Researcher: The target is a putative MBF1-like transcription factor from Clostridium, possibly just one domain of it: MDKFLIKKQLDYKNNYIYVETHSAAYRIKKSRIEKNLSLKELSSLSGISYNYITALESGTFKTNFKVLKKLSKTLDKPIAYLGYFEDMPEDNFTDKLKKARHYHGDTKKDLADKLGANECTIRYWENEKQVPSIKYIKVIEEYMEILHK

The starting design is a 64-residue minibinder: MTIEEVRKKIKELYKSGKDEESLKIARKILQEFIEKDFSDDEDEVLDEIIKLFFEMKDYVDKNQ

How does it sit on the target?

Modeller: The structures and binding effects discussed here are all computed, not measured. The binder's second and third helices cover a patch around the target's Tyr52, Thr60 and Phe61, using Leu30, Ile34, Ile50, Phe53 and Phe54. Binder Asp47 hydrogen-bonds to target Ser49 and Asn51, while binder Asp40 and Asp43 form salt bridges with target Lys66.

Researcher: The first round changes binder arginine 27 to lysine. What does the arginine touch?

Modeller: Sitting in the second helix, it only grazes target Thr60 and Phe61. The variant comes out ahead in the prediction and becomes the parent, the design that later substitutions build on. Lys27 rests against Phe61, perhaps because its slimmer tip lets the hydrocarbon stem settle on the ring.

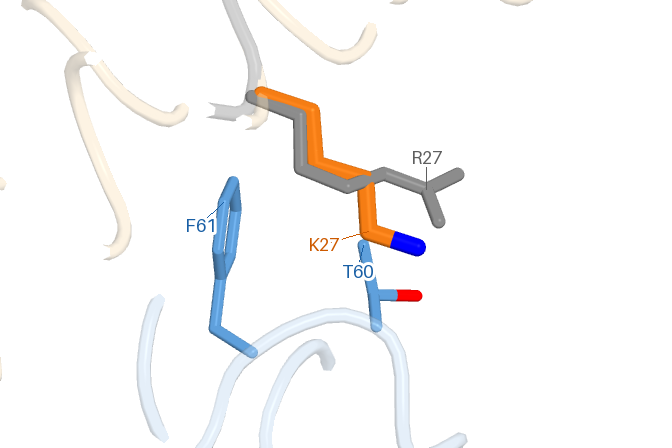
Arginine 27 to lysine near target Thr60 and Phe61, with the old side chain gray, the new one orange and target residues blue. In every panel, a dashed line is a polar contact in that particular model; only those that persist from model to model count as bonds in the text.

Researcher: What about phenylalanine 54 to methionine, in the third helix?

Modeller: The ring lies against target Ala55 and Thr60. The prediction puts the variant about level with the parent, which stays. Met54 merely brushes Thr60, while binder Lys51 gains contact with target Asn51. The ring's contacts seem dispensable, or else that gain offsets them.

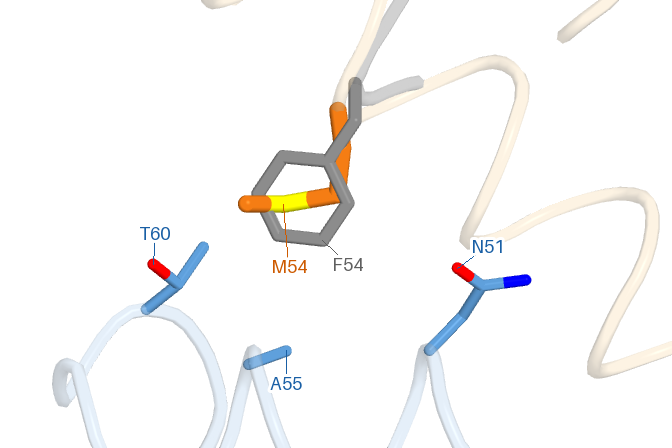
Phenylalanine 54 to methionine, with target Asn51, Ala55 and Thr60.

Researcher: And leucine 30 to isoleucine?

Modeller: Leu30, in the second helix, leans on target Phe61. Isoleucine comes out far ahead in the prediction and is carried forward. It touches the same ring, but now binder Ile50 also reaches Phe61 and binder Leu46 meets target Tyr52, though binder Gln31 loses its Phe61 contact. Moving the branch nearer the backbone may let the whole hydrophobic face seat more closely.

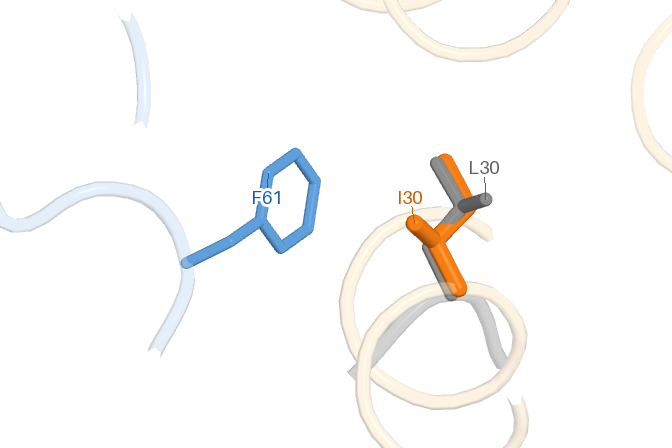
Leucine 30 to isoleucine beside target Phe61.

Researcher: How does lysine 51 to threonine fare?

Modeller: In the parent, this third-helix lysine only skims target Asn51. The variant comes out behind in the prediction and is dropped. Thr51 hydrogen-bonds to Asn51, and binder Asp37 reaches target Thr107. However, binder Phe38 loses its backbone hydrogen bond to target Lys66, and binder Asp47 its bond to the Asn51 backbone. Those losses may outweigh the gains.

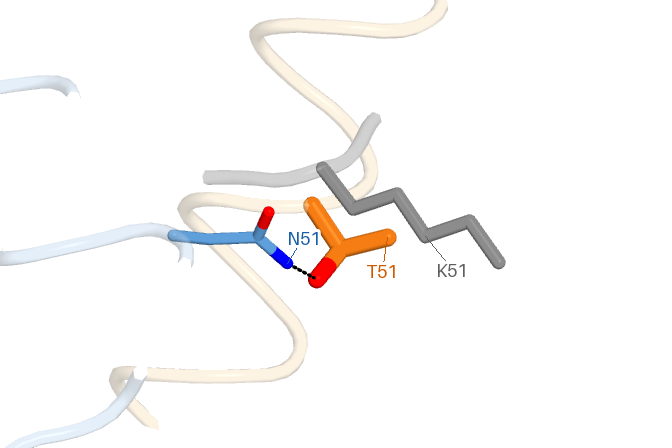
Lysine 51 to threonine beside target Asn51.

Researcher: Take isoleucine 50 to tyrosine.

Modeller: Ile50 nestles among target Asn51, Tyr52 and Phe61. With tyrosine, the design falls far behind in the prediction, so the parent stands. The ring touches the same residues, but binder Lys27 leaves Phe61, and hydrogen bonds vanish from binder Ile34 to target Asn64 and from binder Asp47 to the Asn51 backbone. Tyrosine is probably too bulky and pushes its neighbours out of place.

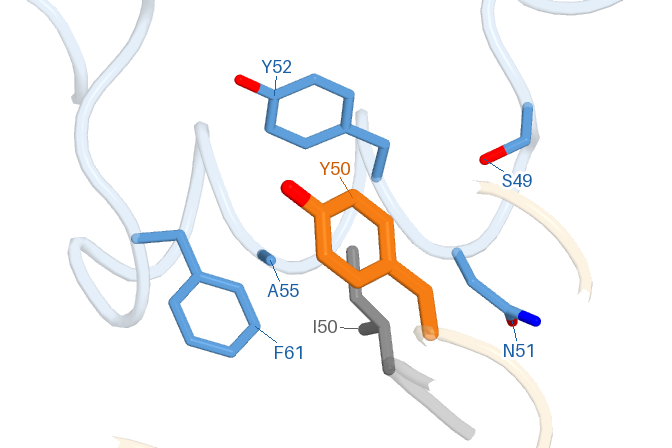
Isoleucine 50 to tyrosine among target Ser49, Asn51, Tyr52, Ala55 and Phe61.

Researcher: What happens with lysine 27 to leucine plus phenylalanine 54 to methionine?

Modeller: The lysine contacts target Phe61, and the phenylalanine Ala55 and Thr60. The pair comes out behind in the prediction and is not kept. Leu27 still meets Phe61, and Met54 again hardly reaches Thr60. Methionine alone made little difference on an earlier parent, so suspicion falls on the leucine, although its contacts don't show why.

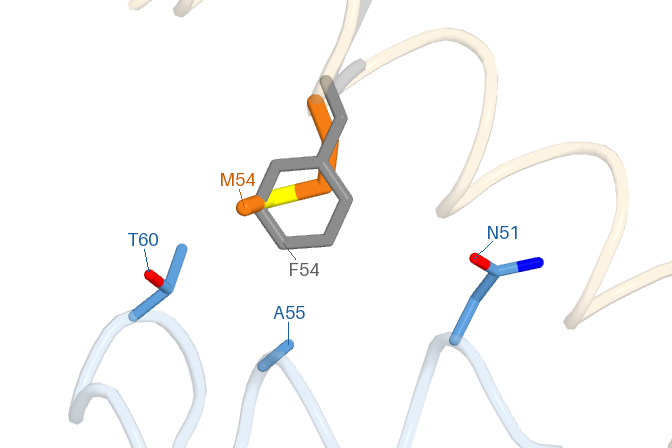
Phenylalanine 54 to methionine, one of this round's substitutions, with target Asn51, Ala55 and Thr60.

Researcher: And lysine 27 to arginine with isoleucine 50 to leucine?

Modeller: Both old residues touch target Phe61, and Ile50 also meets Asn51 and Tyr52. In the prediction this variant lands behind, leaving the parent unchanged. Arg27 contacts Phe61 and hydrogen-bonds to the backbone of target Thr60, while Leu50 keeps the isoleucine's partners, so the contacts don't explain the drop. Arginine trailed lysine in the first round and may contribute here, but leucine's share is unknown.

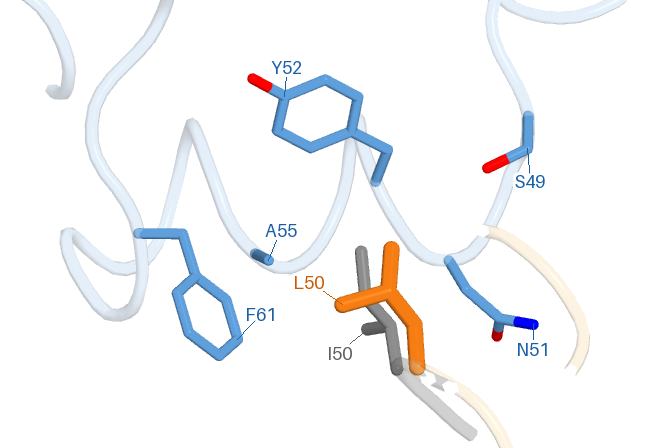
Isoleucine 50 to leucine among target Ser49, Asn51, Tyr52, Ala55 and Phe61.

Researcher: What does leucine 46 to glutamine do?

Modeller: Leu46, in the third helix, lies against target Tyr52. Glutamine comes out far behind in the prediction and is discarded. It still touches Tyr52, and binder Gln31 regains target Phe61. The likely trouble is a polar amide in a hydrophobic spot, where it gives up water without finding a hydrogen-bond partner.

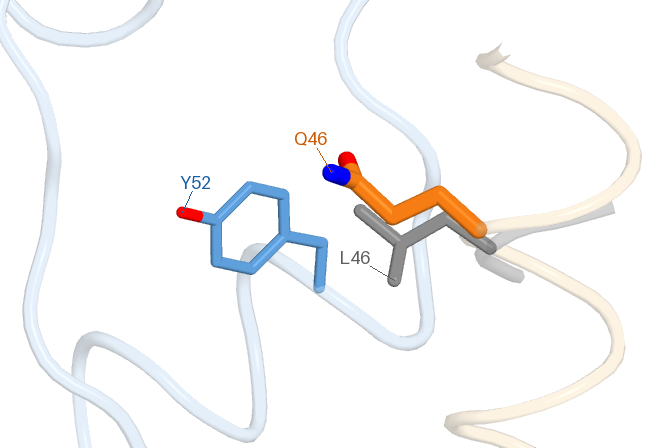
Leucine 46 to glutamine beside target Tyr52.

Researcher: This round pairs phenylalanine 38 to alanine with isoleucine 50 to leucine.

Modeller: Phe38, in the loop between the contacting helices, rests on target Lys66 and bonds to it through its backbone. Ile50 touches target Asn51, Tyr52 and Phe61. The prediction leaves the pair far behind, so neither is kept. Leu50 retains its partners, but Ala38 has no lasting contact and binder Asp43 loses its salt bridge to Lys66. Binder Gln31 and Asp37 pick up target Phe61 and Asn64, respectively. Removing the ring plausibly loosens the loop, though neither substitution is tested alone.

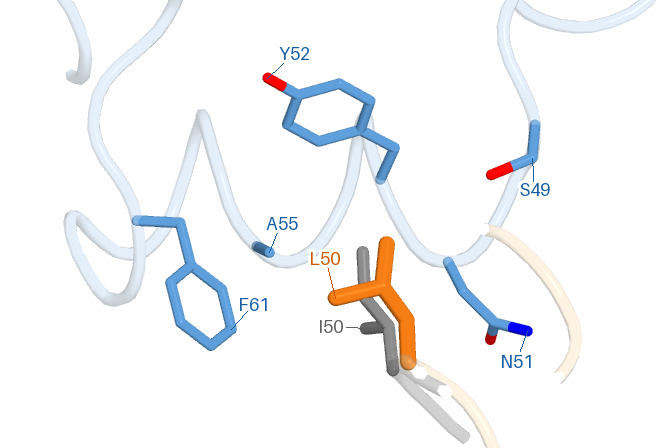
Isoleucine 50 to leucine, one of this round's substitutions, with target Ser49, Asn51, Tyr52, Ala55 and Phe61.

Researcher: How about isoleucine 34 to glycine with aspartate 40 to phenylalanine?

Modeller: Ile34 touches target Tyr52 and Phe61, and its backbone bonds to Asn64. Asp40 forms salt bridges with target Lys66 and Lys70. The variant comes out far behind in the prediction and is set aside. It has no reliably modelled position on the target, so there are no new contacts to read. Losing either the hydrophobic side chain or the charge could be responsible.

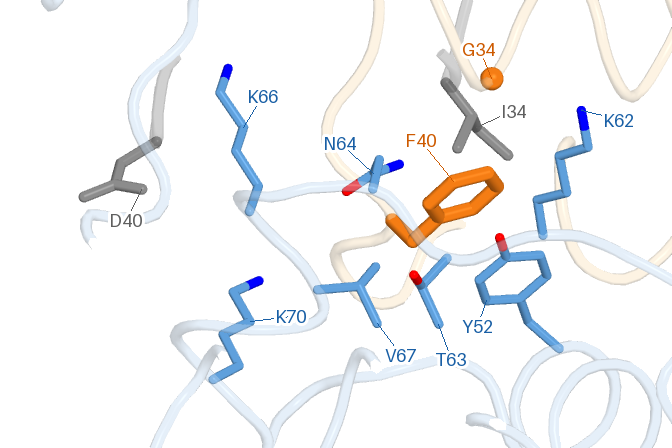
Isoleucine 34 to glycine and aspartate 40 to phenylalanine, with target Tyr52, Lys62, Thr63, Asn64, Lys66, Val67 and Lys70.

Researcher: And isoleucine 30 to glutamine with isoleucine 34 to leucine?

Modeller: Both isoleucines meet target Phe61, and Ile34 also contacts Tyr52 and Asn64. Together the substitutions end up far behind in the prediction, and the parent remains. The new residues keep those partners and binder Gln31 reaches Phe61, but binder Asp43 loses its salt bridge to target Lys66. A polar amide against Phe61 may be costly, as may the changed branching at 34, but their effects can't be separated.

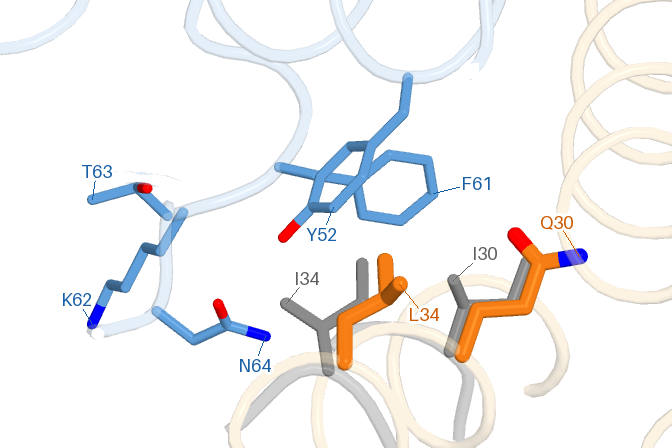
Isoleucine 30 to glutamine and isoleucine 34 to leucine, with target Tyr52, Phe61, Lys62, Thr63 and Asn64.

Researcher: What of glutamate 35 to aspartate with aspartate 47 to glycine?

Modeller: Glu35 has no regular target partner, whereas Asp47 sits against target Ser49 and Asn51 and hydrogen-bonds to both. This pair comes out ahead in the prediction and becomes the parent. Asp35 stays off the target, and Gly47 bonds to Asn51 through its backbone. Binder Asp43 trades its salt bridge with target Lys66 for a bond to the Ser49 backbone, and binder Gln31 gains target Phe61. Binder Phe38 and Ser39 each give up a contact with Lys66. Glycine may let the helix approach more closely, but neither substitution can be credited alone.

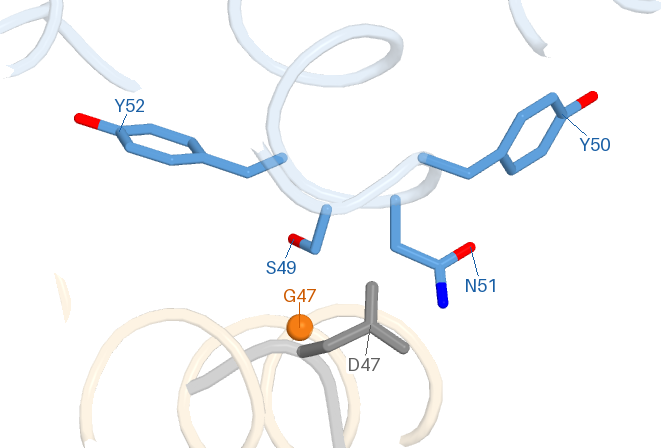
Aspartate 47 to glycine, with target Ser49, Tyr50, Asn51 and Tyr52.

Researcher: Does aspartate 19 to threonine matter?

Modeller: Asp19 lies in a loop, without a settled target contact. The prediction is essentially unchanged, and so is the parent. Thr19 makes no lasting contact either, probably because the position is too distant.

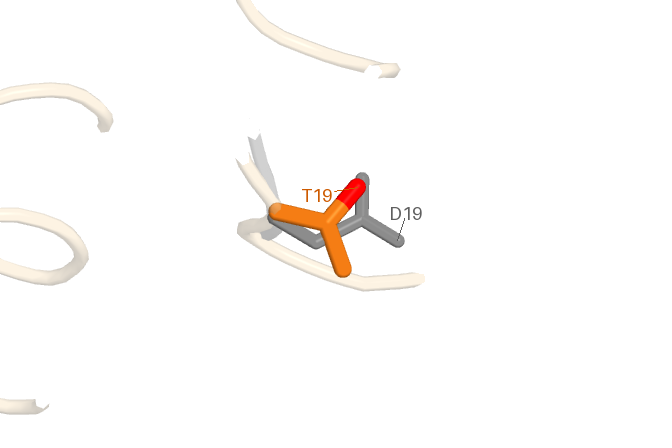
Aspartate 19 to threonine, with no target residue close enough to draw.

Researcher: And serine 39 to glutamate with aspartate 61 to glutamate?

Modeller: Ser39, in the loop after the second helix, just brushes target Lys66, and Asp61 has no regular partner. The variant draws about level in the prediction and is not adopted. Glu39 bonds to Lys66 through its backbone, Glu61 stays clear, and binder Lys36 loses its backbone bond to target Asn64. The gain and loss may cancel.

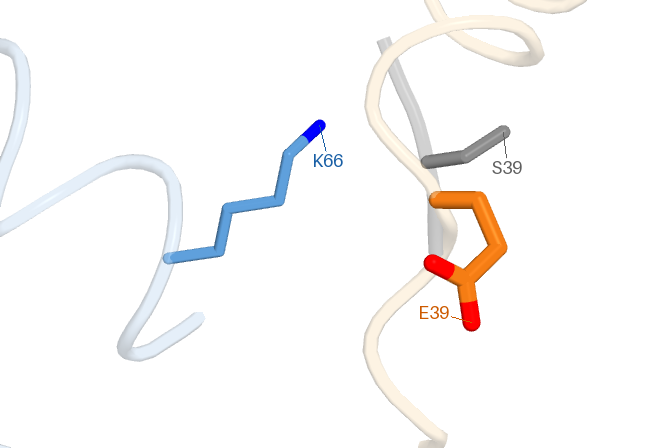
Serine 39 to glutamate near target Lys66.

Researcher: Consider aspartate 40 to proline with phenylalanine 53 to leucine.

Modeller: Asp40 pairs with target Lys66 and Lys70, and Phe53 covers target Thr60 and Phe61. The combination comes out behind in the prediction and is dropped. Pro40 holds no contact, and Leu53 keeps only Phe61. Binder Phe54 shifts from target Thr60 to Tyr12 and Thr54, binder Lys27 leaves Phe61, and binder Lys36 loses target Asn64. The missing salt bridges, the smaller side chain at 53, or both may be to blame.

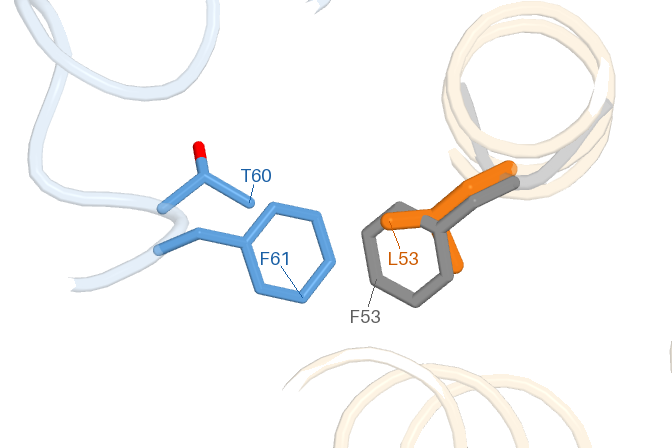
Phenylalanine 53 to leucine beside target Thr60 and Phe61.

Researcher: What about glutamine 31 to histidine?

Modeller: Gln31 touches target Phe61 and Lys62 and hydrogen-bonds to the Lys62 backbone. Histidine finishes behind in the prediction, so glutamine stays. His31 preserves those contacts, binder Ile34 reaches Lys62, and salt bridges form from binder Asp35 to Lys62 and from binder Asp43 to target Lys66. However, binder Lys36 and Asp43 lose their bonds to target Asn64 and the Ser49 backbone. The stiffer ring may shift the fit, though the contacts give no clear explanation.

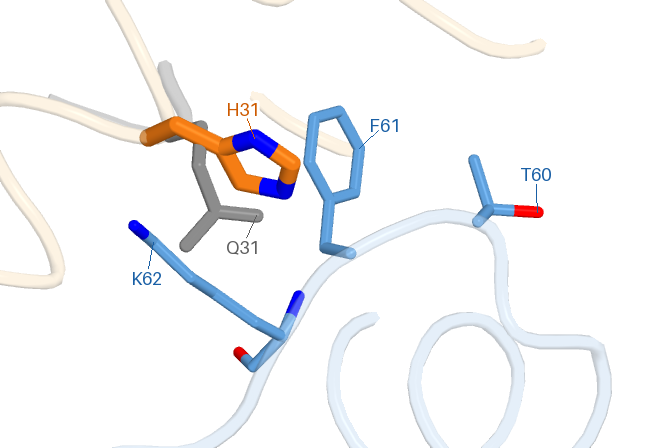
Glutamine 31 to histidine, with target Thr60, Phe61 and Lys62.

Researcher: And serine 39 to glutamate by itself?

Modeller: The serine makes only glancing contact with target Lys66. The prediction shows no real change, and the parent is retained. Glu39 also just grazes Lys66, while binder Lys36 and Phe38 lose backbone bonds to target Asn64 and Lys66, respectively. No salt bridge forms, which may be why the added charge brings nothing.

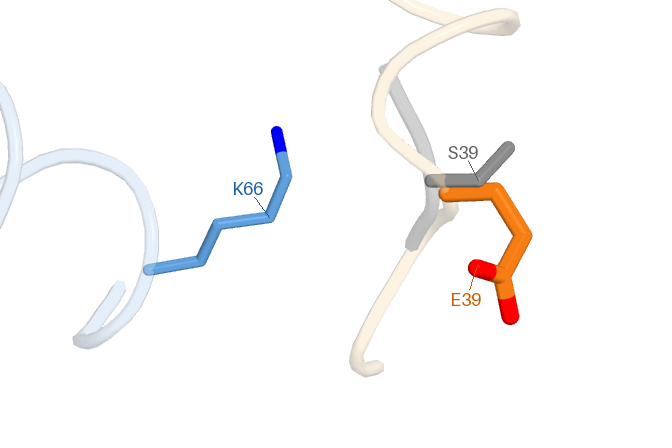
Serine 39 to glutamate on its own, near target Lys66.

Researcher: Which design is best overall?

Modeller: The one carrying arginine 27 to lysine, leucine 30 to isoleucine, glutamate 35 to aspartate and aspartate 47 to glycine. It comes out far ahead of the start in the prediction, with a confidently modelled interface. Its sequence is: MTIEEVRKKIKELYKSGKDEESLKIAKKIIQEFIDKDFSDDEDEVLGEIIKLFFEMKDYVDKNQ

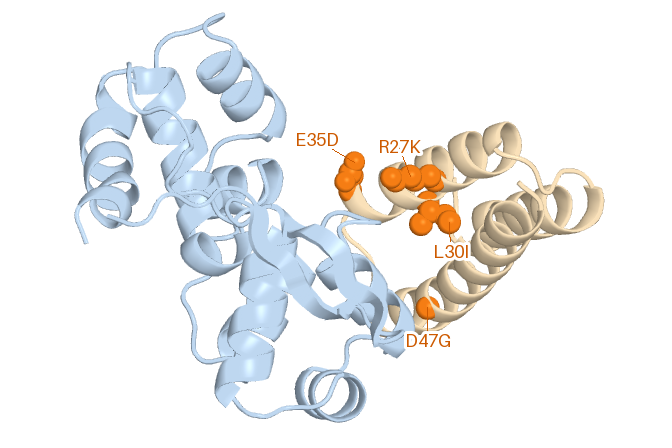
The whole final complex, with the target pale blue, the binder pale orange and side chains that differ from the start as orange spheres.

Researcher: So what does this target want from a binder?

Modeller: The predictions favor a snug hydrophobic face over target Tyr52 and Phe61, made of binder Ile30, Ile34, Leu46 and Ile50, with Phe53 alongside. The clearest evidence is for isoleucine over leucine at 30, leucine over glutamine at 46 and isoleucine over tyrosine at 50. Around that face they favor Lys27 against Phe61, Gln31 bonding to the backbone of target Lys62, and lysine over threonine at 51.

Support comes only from paired substitutions for keeping Ile34, Phe38 and Phe53, for Asp40 facing target Lys66 and Lys70, and for Gly47, accompanied by Asp35, near target Asn51. Binder positions 19, 39, 54 and 61 appear to tolerate the changes tried.

The predictions argue against polar or oversized side chains in the hydrophobic face, and against judging a substitution by added hydrogen bonds or salt bridges without checking what its neighbours lose.